The starting design is a 122-residue nanobody that has no confidently predicted position on its target, a DUF2218 domain-containing protein from Gammaproteobacteria.

Target: MKYAITYIETEKASKYLSVLCRHFSRKVAATWNEAHGEINFPVGRCMMIVNDNELLIECRSKDEEQLEKQQTIIDSHLHLFSRREPIEAVWQYSTQPARVVTN

Starting nanobody: EVQLQASGGGFVQPGGSLRLSCAASGSTFSDDIMGWFRQAPGKEREFVSAIDGDGGDDSYYADSVKGRFTISRDNSKNTVYLQMNSLRAEDTATYYCAPIPFFGPINSYDYWGQGTQVTVSS

Modelled complex:
């Protein structure tokens, strides 16, 4: 498994989680509330956690190619939804999940 | 699948106005984020505007049209509108509507249809 993880600081963390999950739930299985979200793309699983003003996004895929596809989907849609607020998603790559998500 | 018909284009003088319509059929319109895109001859297709579905009330605009164009929707008619004011020659293009794609970049080609021509010329 390959992981890409980003932490985004924003007062709209819960809004972005909800907008993303709602949008994708039209085509793929997604479950969410104001603090946790999961989207099951064909190319992998995206999990989100809101903690205060922090949005954690973890993409998990079988390989690097599928991981890049998932990241591109998330980045482009997040950029659209946050157009009035400059958001800089910096992705960190790992073969291990984020500790917060695994619990 | 999704059937989208953009209309309302035409020939207009600089400074004029047009209102584009995009009617959807065969899809669940009210939850989709709907977008307007345009393509001038010899140029790549570009984002113009988008509007949230139910549960959202945000609208989004490209910098080149901000303040001049207004997007809106009428979910009872499964229709999205683009009110275009203060039109300029550089707004000349074929205008397309599409839902924001699920599995690719926001300007993916899969749902474009024929579009509607807007020509701004003196």
């Amino acid at each position: 498994m390959k992981y890409a993880i980003t932490y985004i600081e924003t007062e709209k963390a819960s809004k972005y989680l909800s907008v993303l999950c709602r949008h994708f739930s039209r085509k793929v299985a997604a479950t969410w509330n104001e603090a946790h979200g999961e989207i099951n793309f064909p190319v992998g699983r995206c999990m989100m956690i809101v903690n205060d003003n922090e949005l954690l996004i973890e993409c998990r895929s079988k390989d690097e190619e599928q991981l890049e596809k998932q990241q591109t989907i998330i980045d482009s849609h997040l950029h659209l939804f946050s157009r009035r607020e400059p958001i800089e998603a910096v992705w960190q790559y790992s073969t291990q999940p984020a500790r917060v998500v695994t619990n | 699948e999704v059937q989208l018909q953009a209309s309302g284009g035409g020939f207009v003088q600089p400074g004029g106005s047009l209102r584009l319509s995009c009617a959807a059929s065969g899809s669940t319109f009210s939850d989709d984020i709907m977008g307007w895109f345009r393509q001038a001859p010899g140029k790549e297709r570009e984002f113009v505007s988008a509007i949230d579905g139910d549960g959202g009330d945000d609208s989004y605009y490209a910098d080149s049209v901000k303040g001049r164009f207004t997007i809106s929707r009428d979910n009872s008619k499964n229709t999205v509108y683009l009110q275009m004011n203060s039109l300029r020659a550089e707004d000349t293009a074929t205008y397309y509507c599409a839902p924001i794609p699920f599995f690719g970049p926001i300007n993916s080609y899969d749902y474009w249809g024929q579009g509607t021509q807007v020509t701004v010329s003196s």

Structures and binding effects here all come from prediction rather than measurement. Residues are numbered sequentially along each chain, not by an antibody scheme. Each step makes one substitution in the incumbent, the best binder so far.

## Step 1: Phe102Tyr

In models of the complex, the Phe102Tyr variant binds more favorably than the starting design and becomes the incumbent. A defined pose emerges, with this CDR3 tyrosine lying against target His23, Phe24, Arg26 and Lys27. An aromatic ring with a polar tip plausibly suits a patch that mixes rings with charged side chains.

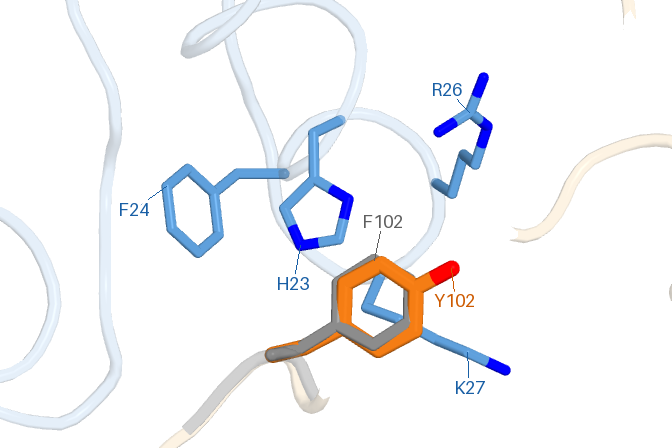
Phe102Tyr beside target His23, Phe24, Arg26 and Lys27, with the old side chain gray, the new one orange and the target's residues blue. In every panel, a dashed line is a polar contact in that particular model; the discussion ignores those that don't recur across predictions.

## Step 2: Asp54Glu

Once Asp54Glu is in CDR2, predicted affinity is about the same, and the incumbent stays. Aspartate grazes target Arg22 and Arg26, while the longer glutamate grazes only Arg26. Binder Asp52 also loses its salt bridge to Arg22, apparently at little net cost.

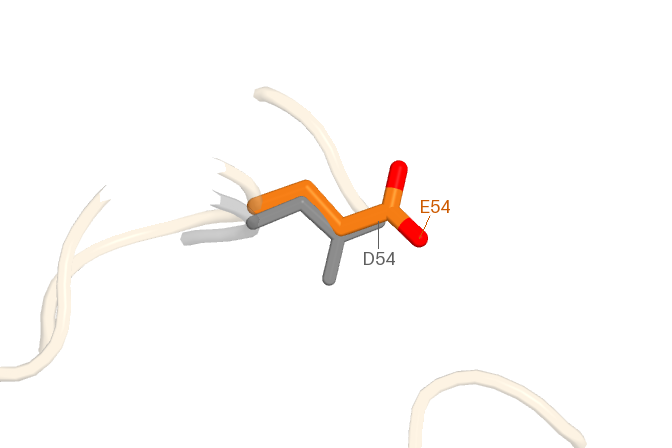
Asp54Glu, with no target residue close enough to be drawn.

## Step 3: Phe103Leu

The Phe103Leu complex is predicted to hold about as tightly as the incumbent's, so phenylalanine remains. Its CDR3 ring rests on target Lys27, Val28 and Pro42, whereas leucine only brushes Val28, Phe41, Pro42 and Ile73. Binder Tyr102 also leaves target Phe24. A sizeable hydrophobic side chain may suffice here despite the looser fit.

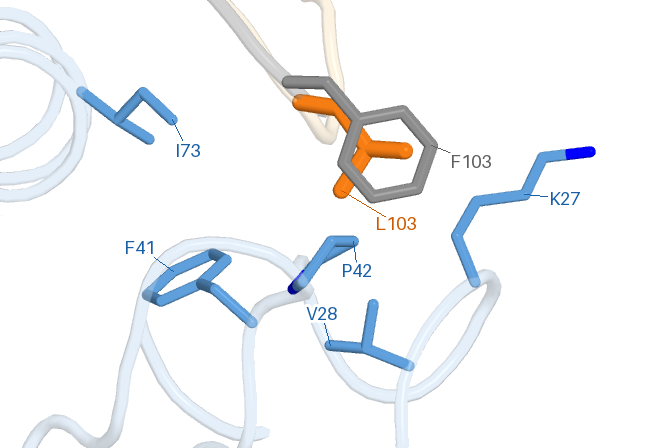
Phe103Leu with target Lys27, Val28, Phe41, Pro42 and Ile73.

## Step 4: Gly56Asp

The binder with Gly56Asp roughly matches the incumbent in predicted binding and is not kept. This CDR2 glycine lies just within reach of target Arg22, but aspartate finds no lasting partner. Being near a basic residue does not guarantee a salt bridge.

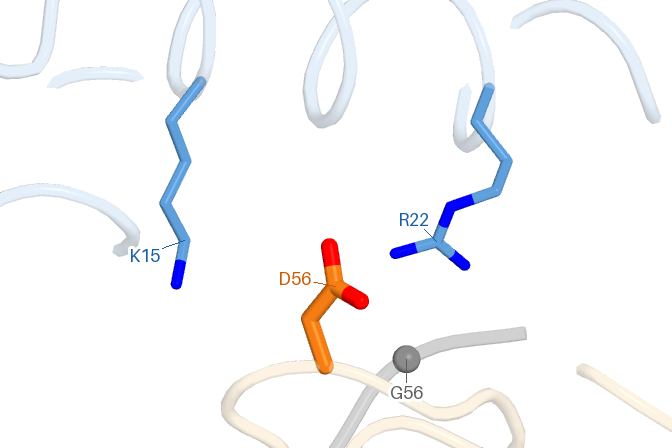
Gly56Asp with target Lys15 and Arg22.

## Step 5: Ile33Phe

With Ile33Phe in CDR1, the complex is expected to form more readily, and this variant becomes the incumbent. Isoleucine contacts target His23 and Phe81, while phenylalanine keeps only Phe81. Binder Lys66 also loses a hydrogen bond to the target's Arg83 backbone. These losses do not explain the gain, though pairing two aromatic rings may help.

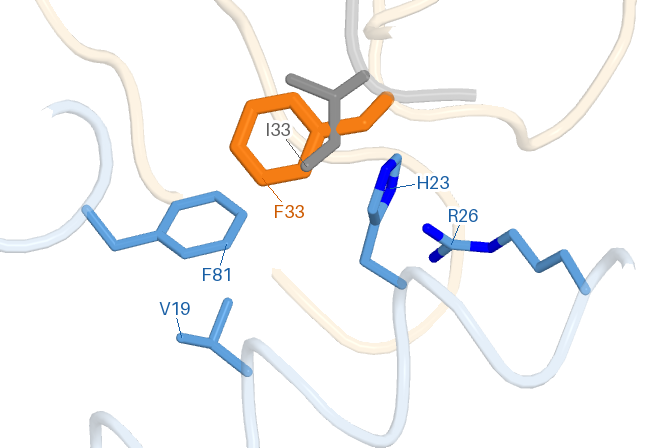
Ile33Phe with target Val19, His23, Arg26 and Phe81.

## Step 6: Asp58Glu

Asp58Glu reduces predicted engagement of the target, so aspartate stays. Either acid at this CDR2 position forms a salt bridge with target Lys15, and binder Phe33 gains contact with target His23 in the variant. The contacts offer no clear cause; the shorter acid may hold the bridge with less flexibility to give up.

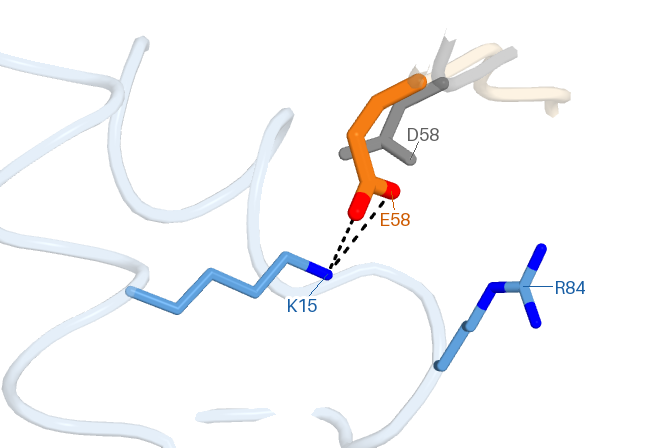
Asp58Glu with target Lys15 and Arg84.

## Step 7: Phe33Leu

The Phe33Leu variant binds less favorably in the model and is dropped. Leucine retains target Phe81 and adds His23, the binder's Lys66 regains its bond to the target's Arg83 backbone, and binder Phe103 reaches target Phe41. However, target His23 loses both its packing with binder Ile100 and its hydrogen bond to the Pro101 backbone. Those CDR3 contacts may matter more, and both aliphatic residues tried at position 33 trail phenylalanine.

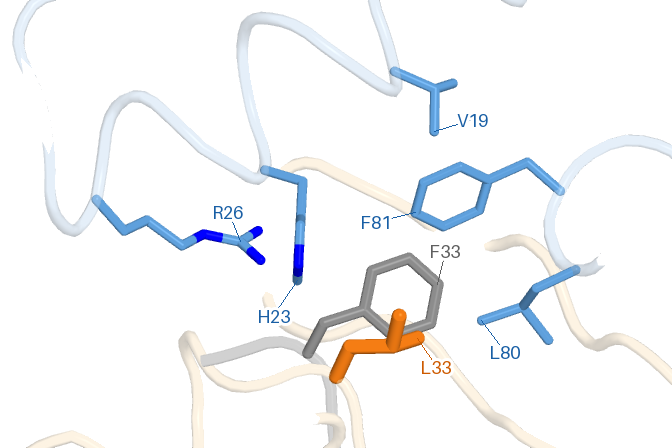
Phe33Leu with target Val19, His23, Arg26, Leu80 and Phe81.

## Step 8: Phe103Ser

Once Phe103Ser is introduced, computed affinity falls, and the incumbent stands. The ring's packing on target Lys27, Val28 and Pro42 gives way to glancing contact with Val28 and Ile73. Unlike leucine, small polar serine probably leaves this largely nonpolar surface uncovered.

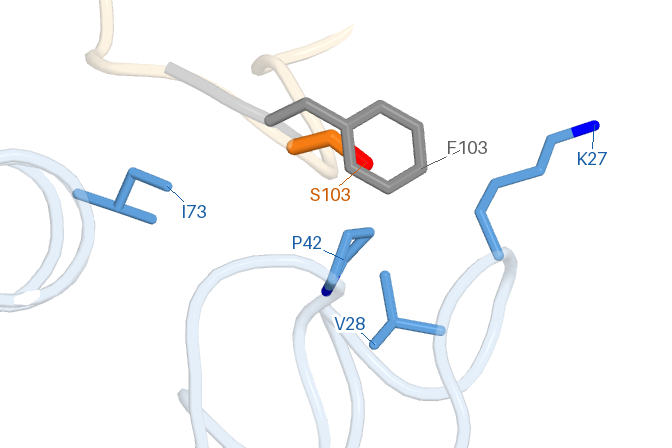
Phe103Ser with target Lys27, Val28, Pro42 and Ile73.

## Step 9: Pro105Asp

The Pro105Asp complex is predicted to be far weaker, and proline is retained. Proline sits against target Thr72, whereas the aspartate variant has no reliable pose. The substitution trades a nonpolar ring that restrains the CDR3 backbone for a charge, and either change could unsettle the loop.

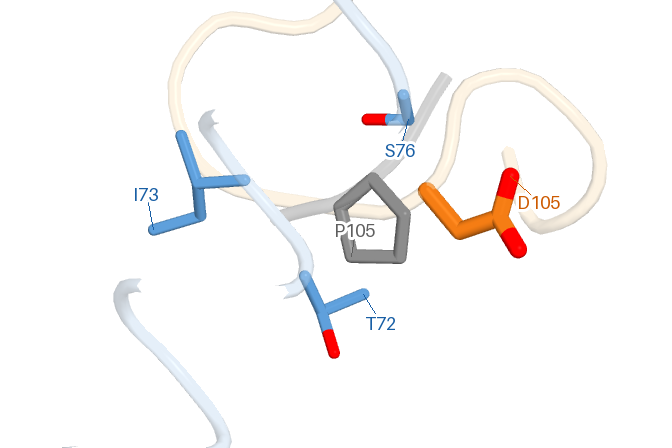
Pro105Asp with target Thr72, Ile73 and Ser76.

## Step 10: Tyr102Glu

The binder with Tyr102Glu falls far short of the incumbent in predicted binding and is discarded. Tyrosine lies against target His23, Arg26 and Lys27, but with glutamate the binder cannot be placed confidently. Although the patch is basic, opposite charge seems no replacement for a broad ring against these side chains.

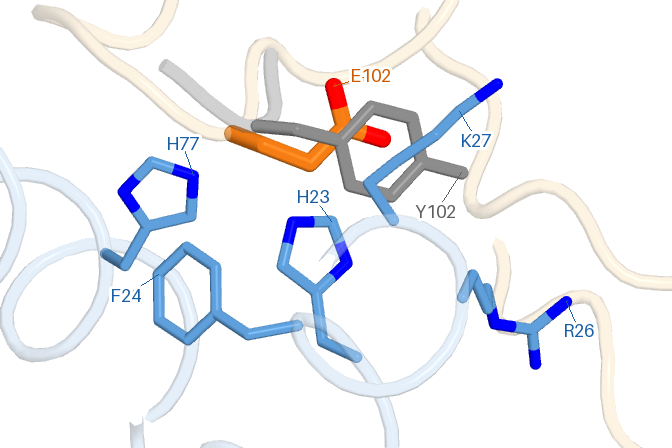
Tyr102Glu with target His23, Phe24, Arg26, Lys27 and His77.

## Step 11: Phe103Tyr

If the binder takes Phe103Tyr, the complex is predicted to form more readily, making this the new incumbent. Tyrosine preserves the ring's packing on target Lys27, Val28 and Pro42 and adds a hydrogen bond to the Lys27 backbone. The gain likely comes from adding a polar anchor without sacrificing nonpolar contact.

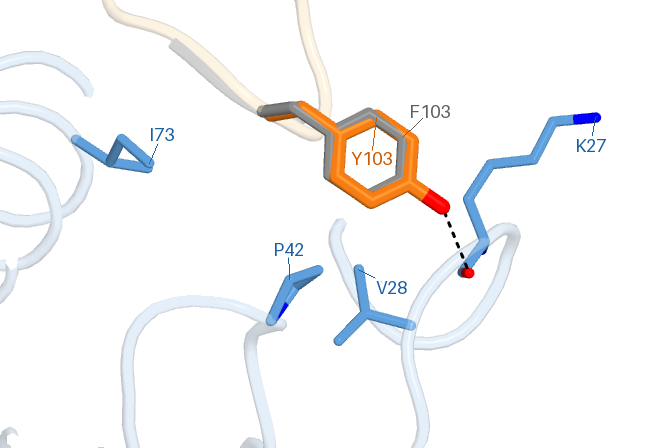
Phe103Tyr with target Lys27, Val28, Pro42 and Ile73.

## Step 12: Gly53Leu

Gly53Leu lowers modelled engagement of the target, and glycine stays. Neither residue maintains contact with the target, so the contacts leave this unexplained. A bulky side chain might disturb CDR2 next to binder Asp52.

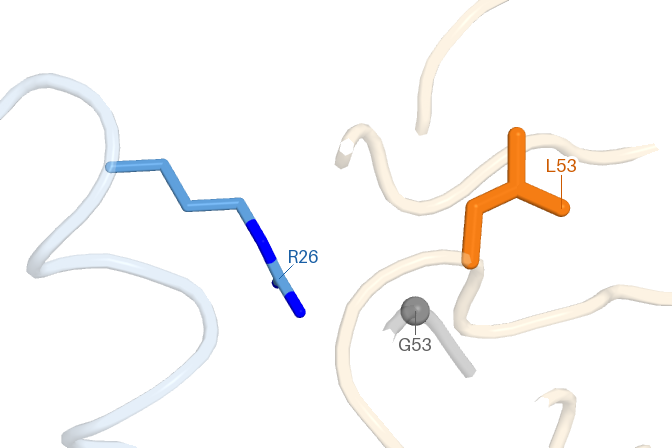
Gly53Leu with target Arg26.

## Step 13: Ile106Leu

The Ile106Leu variant is computed to bind less favorably and is set aside. In CDR3, isoleucine fits against target Ser76, His77 and Leu80, and its backbone hydrogen-bonds to Ser76. Leucine keeps His77 and Leu80 but loses both links to Ser76. Since the two are isomers, the position of the branch probably determines how the loop meets this helix.

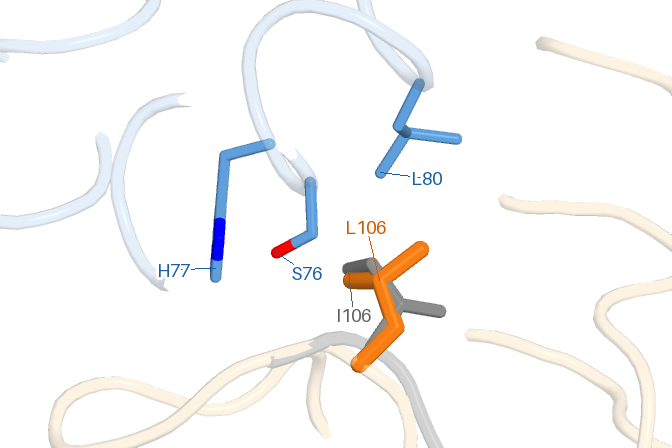
Ile106Leu with target Ser76, His77 and Leu80.

## Step 14: Gly104Thr

Once Gly104Thr is in CDR3, predicted affinity is far lower, and the incumbent remains. Both residues only skim target Ile73 and His77, and binder Pro105 even gains packing on Ile73. The contacts do not account for so large a loss; the loop may need a backbone conformation that glycine adopts easily and branched threonine resists.

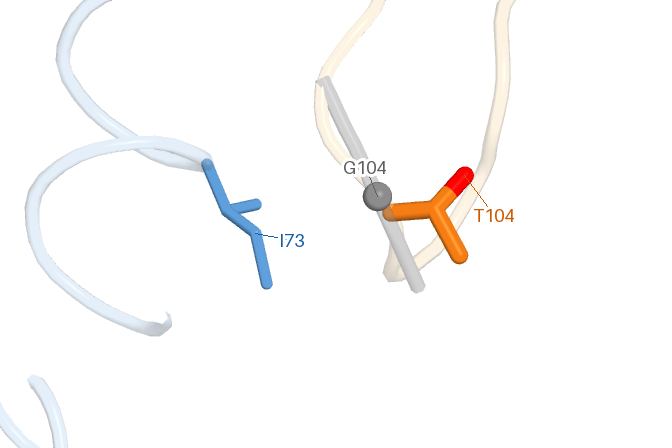
Gly104Thr with target Ile73.

## Step 15: Tyr103Thr

The Tyr103Thr complex is modelled as far less tight, so tyrosine is kept. Threonine loses the hydrogen bond to the target's Lys27 backbone and the close packing, merely brushing Val28, Pro42 and Ile73. As with serine, a hydroxyl on a short side chain appears to lack the necessary reach and bulk.

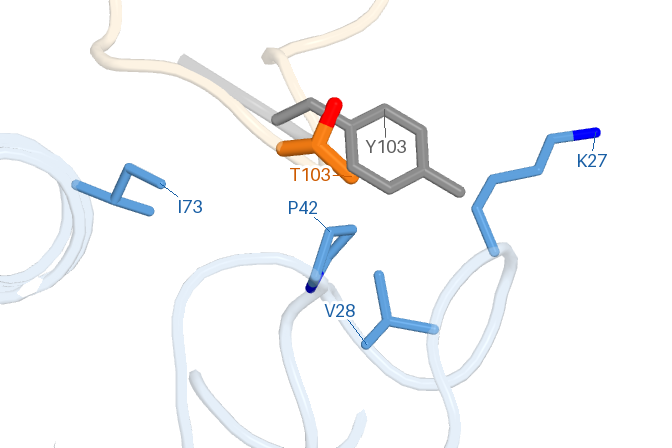
Tyr103Thr with target Lys27, Val28, Pro42 and Ile73.

## Step 16: Pro105Lys

The binder with Pro105Lys greatly underperforms the incumbent in predicted binding and is not adopted. Proline's contact with target Thr72 gives way to an uncertain pose. Both charges now have this effect, which suggests a need for proline's shape or nonpolar character.

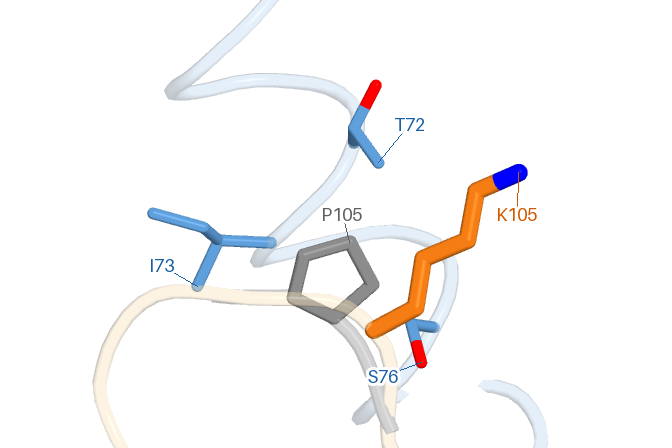
Pro105Lys with target Thr72, Ile73 and Ser76.

## What the target asks of a binder

The best design overall carries Ile33Phe, Phe102Tyr and Phe103Tyr. It is predicted to bind far better than the start, with moderate confidence in its interface.

Final nanobody: EVQLQASGGGFVQPGGSLRLSCAASGSTFSDDFMGWFRQAPGKEREFVSAIDGDGGDDSYYADSVKGRFTISRDNSKNTVYLQMNSLRAEDTATYYCAPIPYYGPINSYDYWGQGTQVTVSS

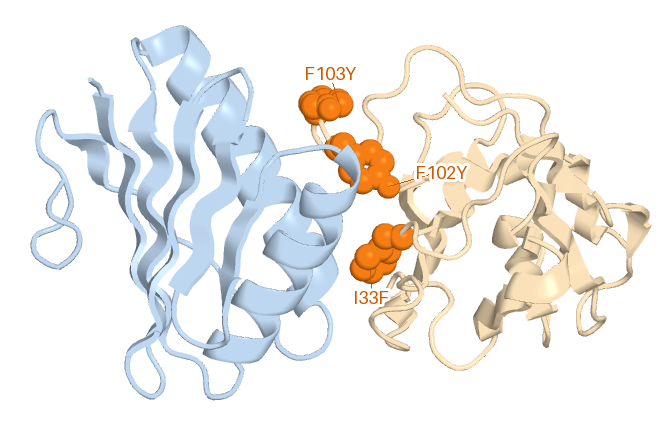
The final complex, with the target pale blue, the binder pale orange and the side chains that differ from the start as orange spheres.

The predictions favor an interface centered on CDR3, against a mostly helical surface. Binder Tyr102 covers target His23, Arg26 and Lys27, while Tyr103 combines packing with a bond to the Lys27 backbone. Flexible Gly104, rigid Pro105 and branched Ile106 carry the loop past target Thr72, Ser76 and His77. Binder Ile100 packs against target His23 and Leu80, and the Pro101 backbone bonds to His23 and His77.

In CDR1, the favored aromatic Phe33 meets target Phe81 and, in the final model, His23. Framework Phe47 and Tyr60, both untested, add packing around target Leu80. Binder acids supply salt bridges, Asp52 to target Arg22 and Arg26, and Asp58 to Lys15.

The predictions disfavor glutamate at binder position 102, small polar residues at 103, either charge at 105, and added bulk at glycines 53 and 104. Even the conservative Asp58Glu and Ile106Leu are predicted to weaken binding, so side-chain shape deserves as much attention as charge or hydrophobicity.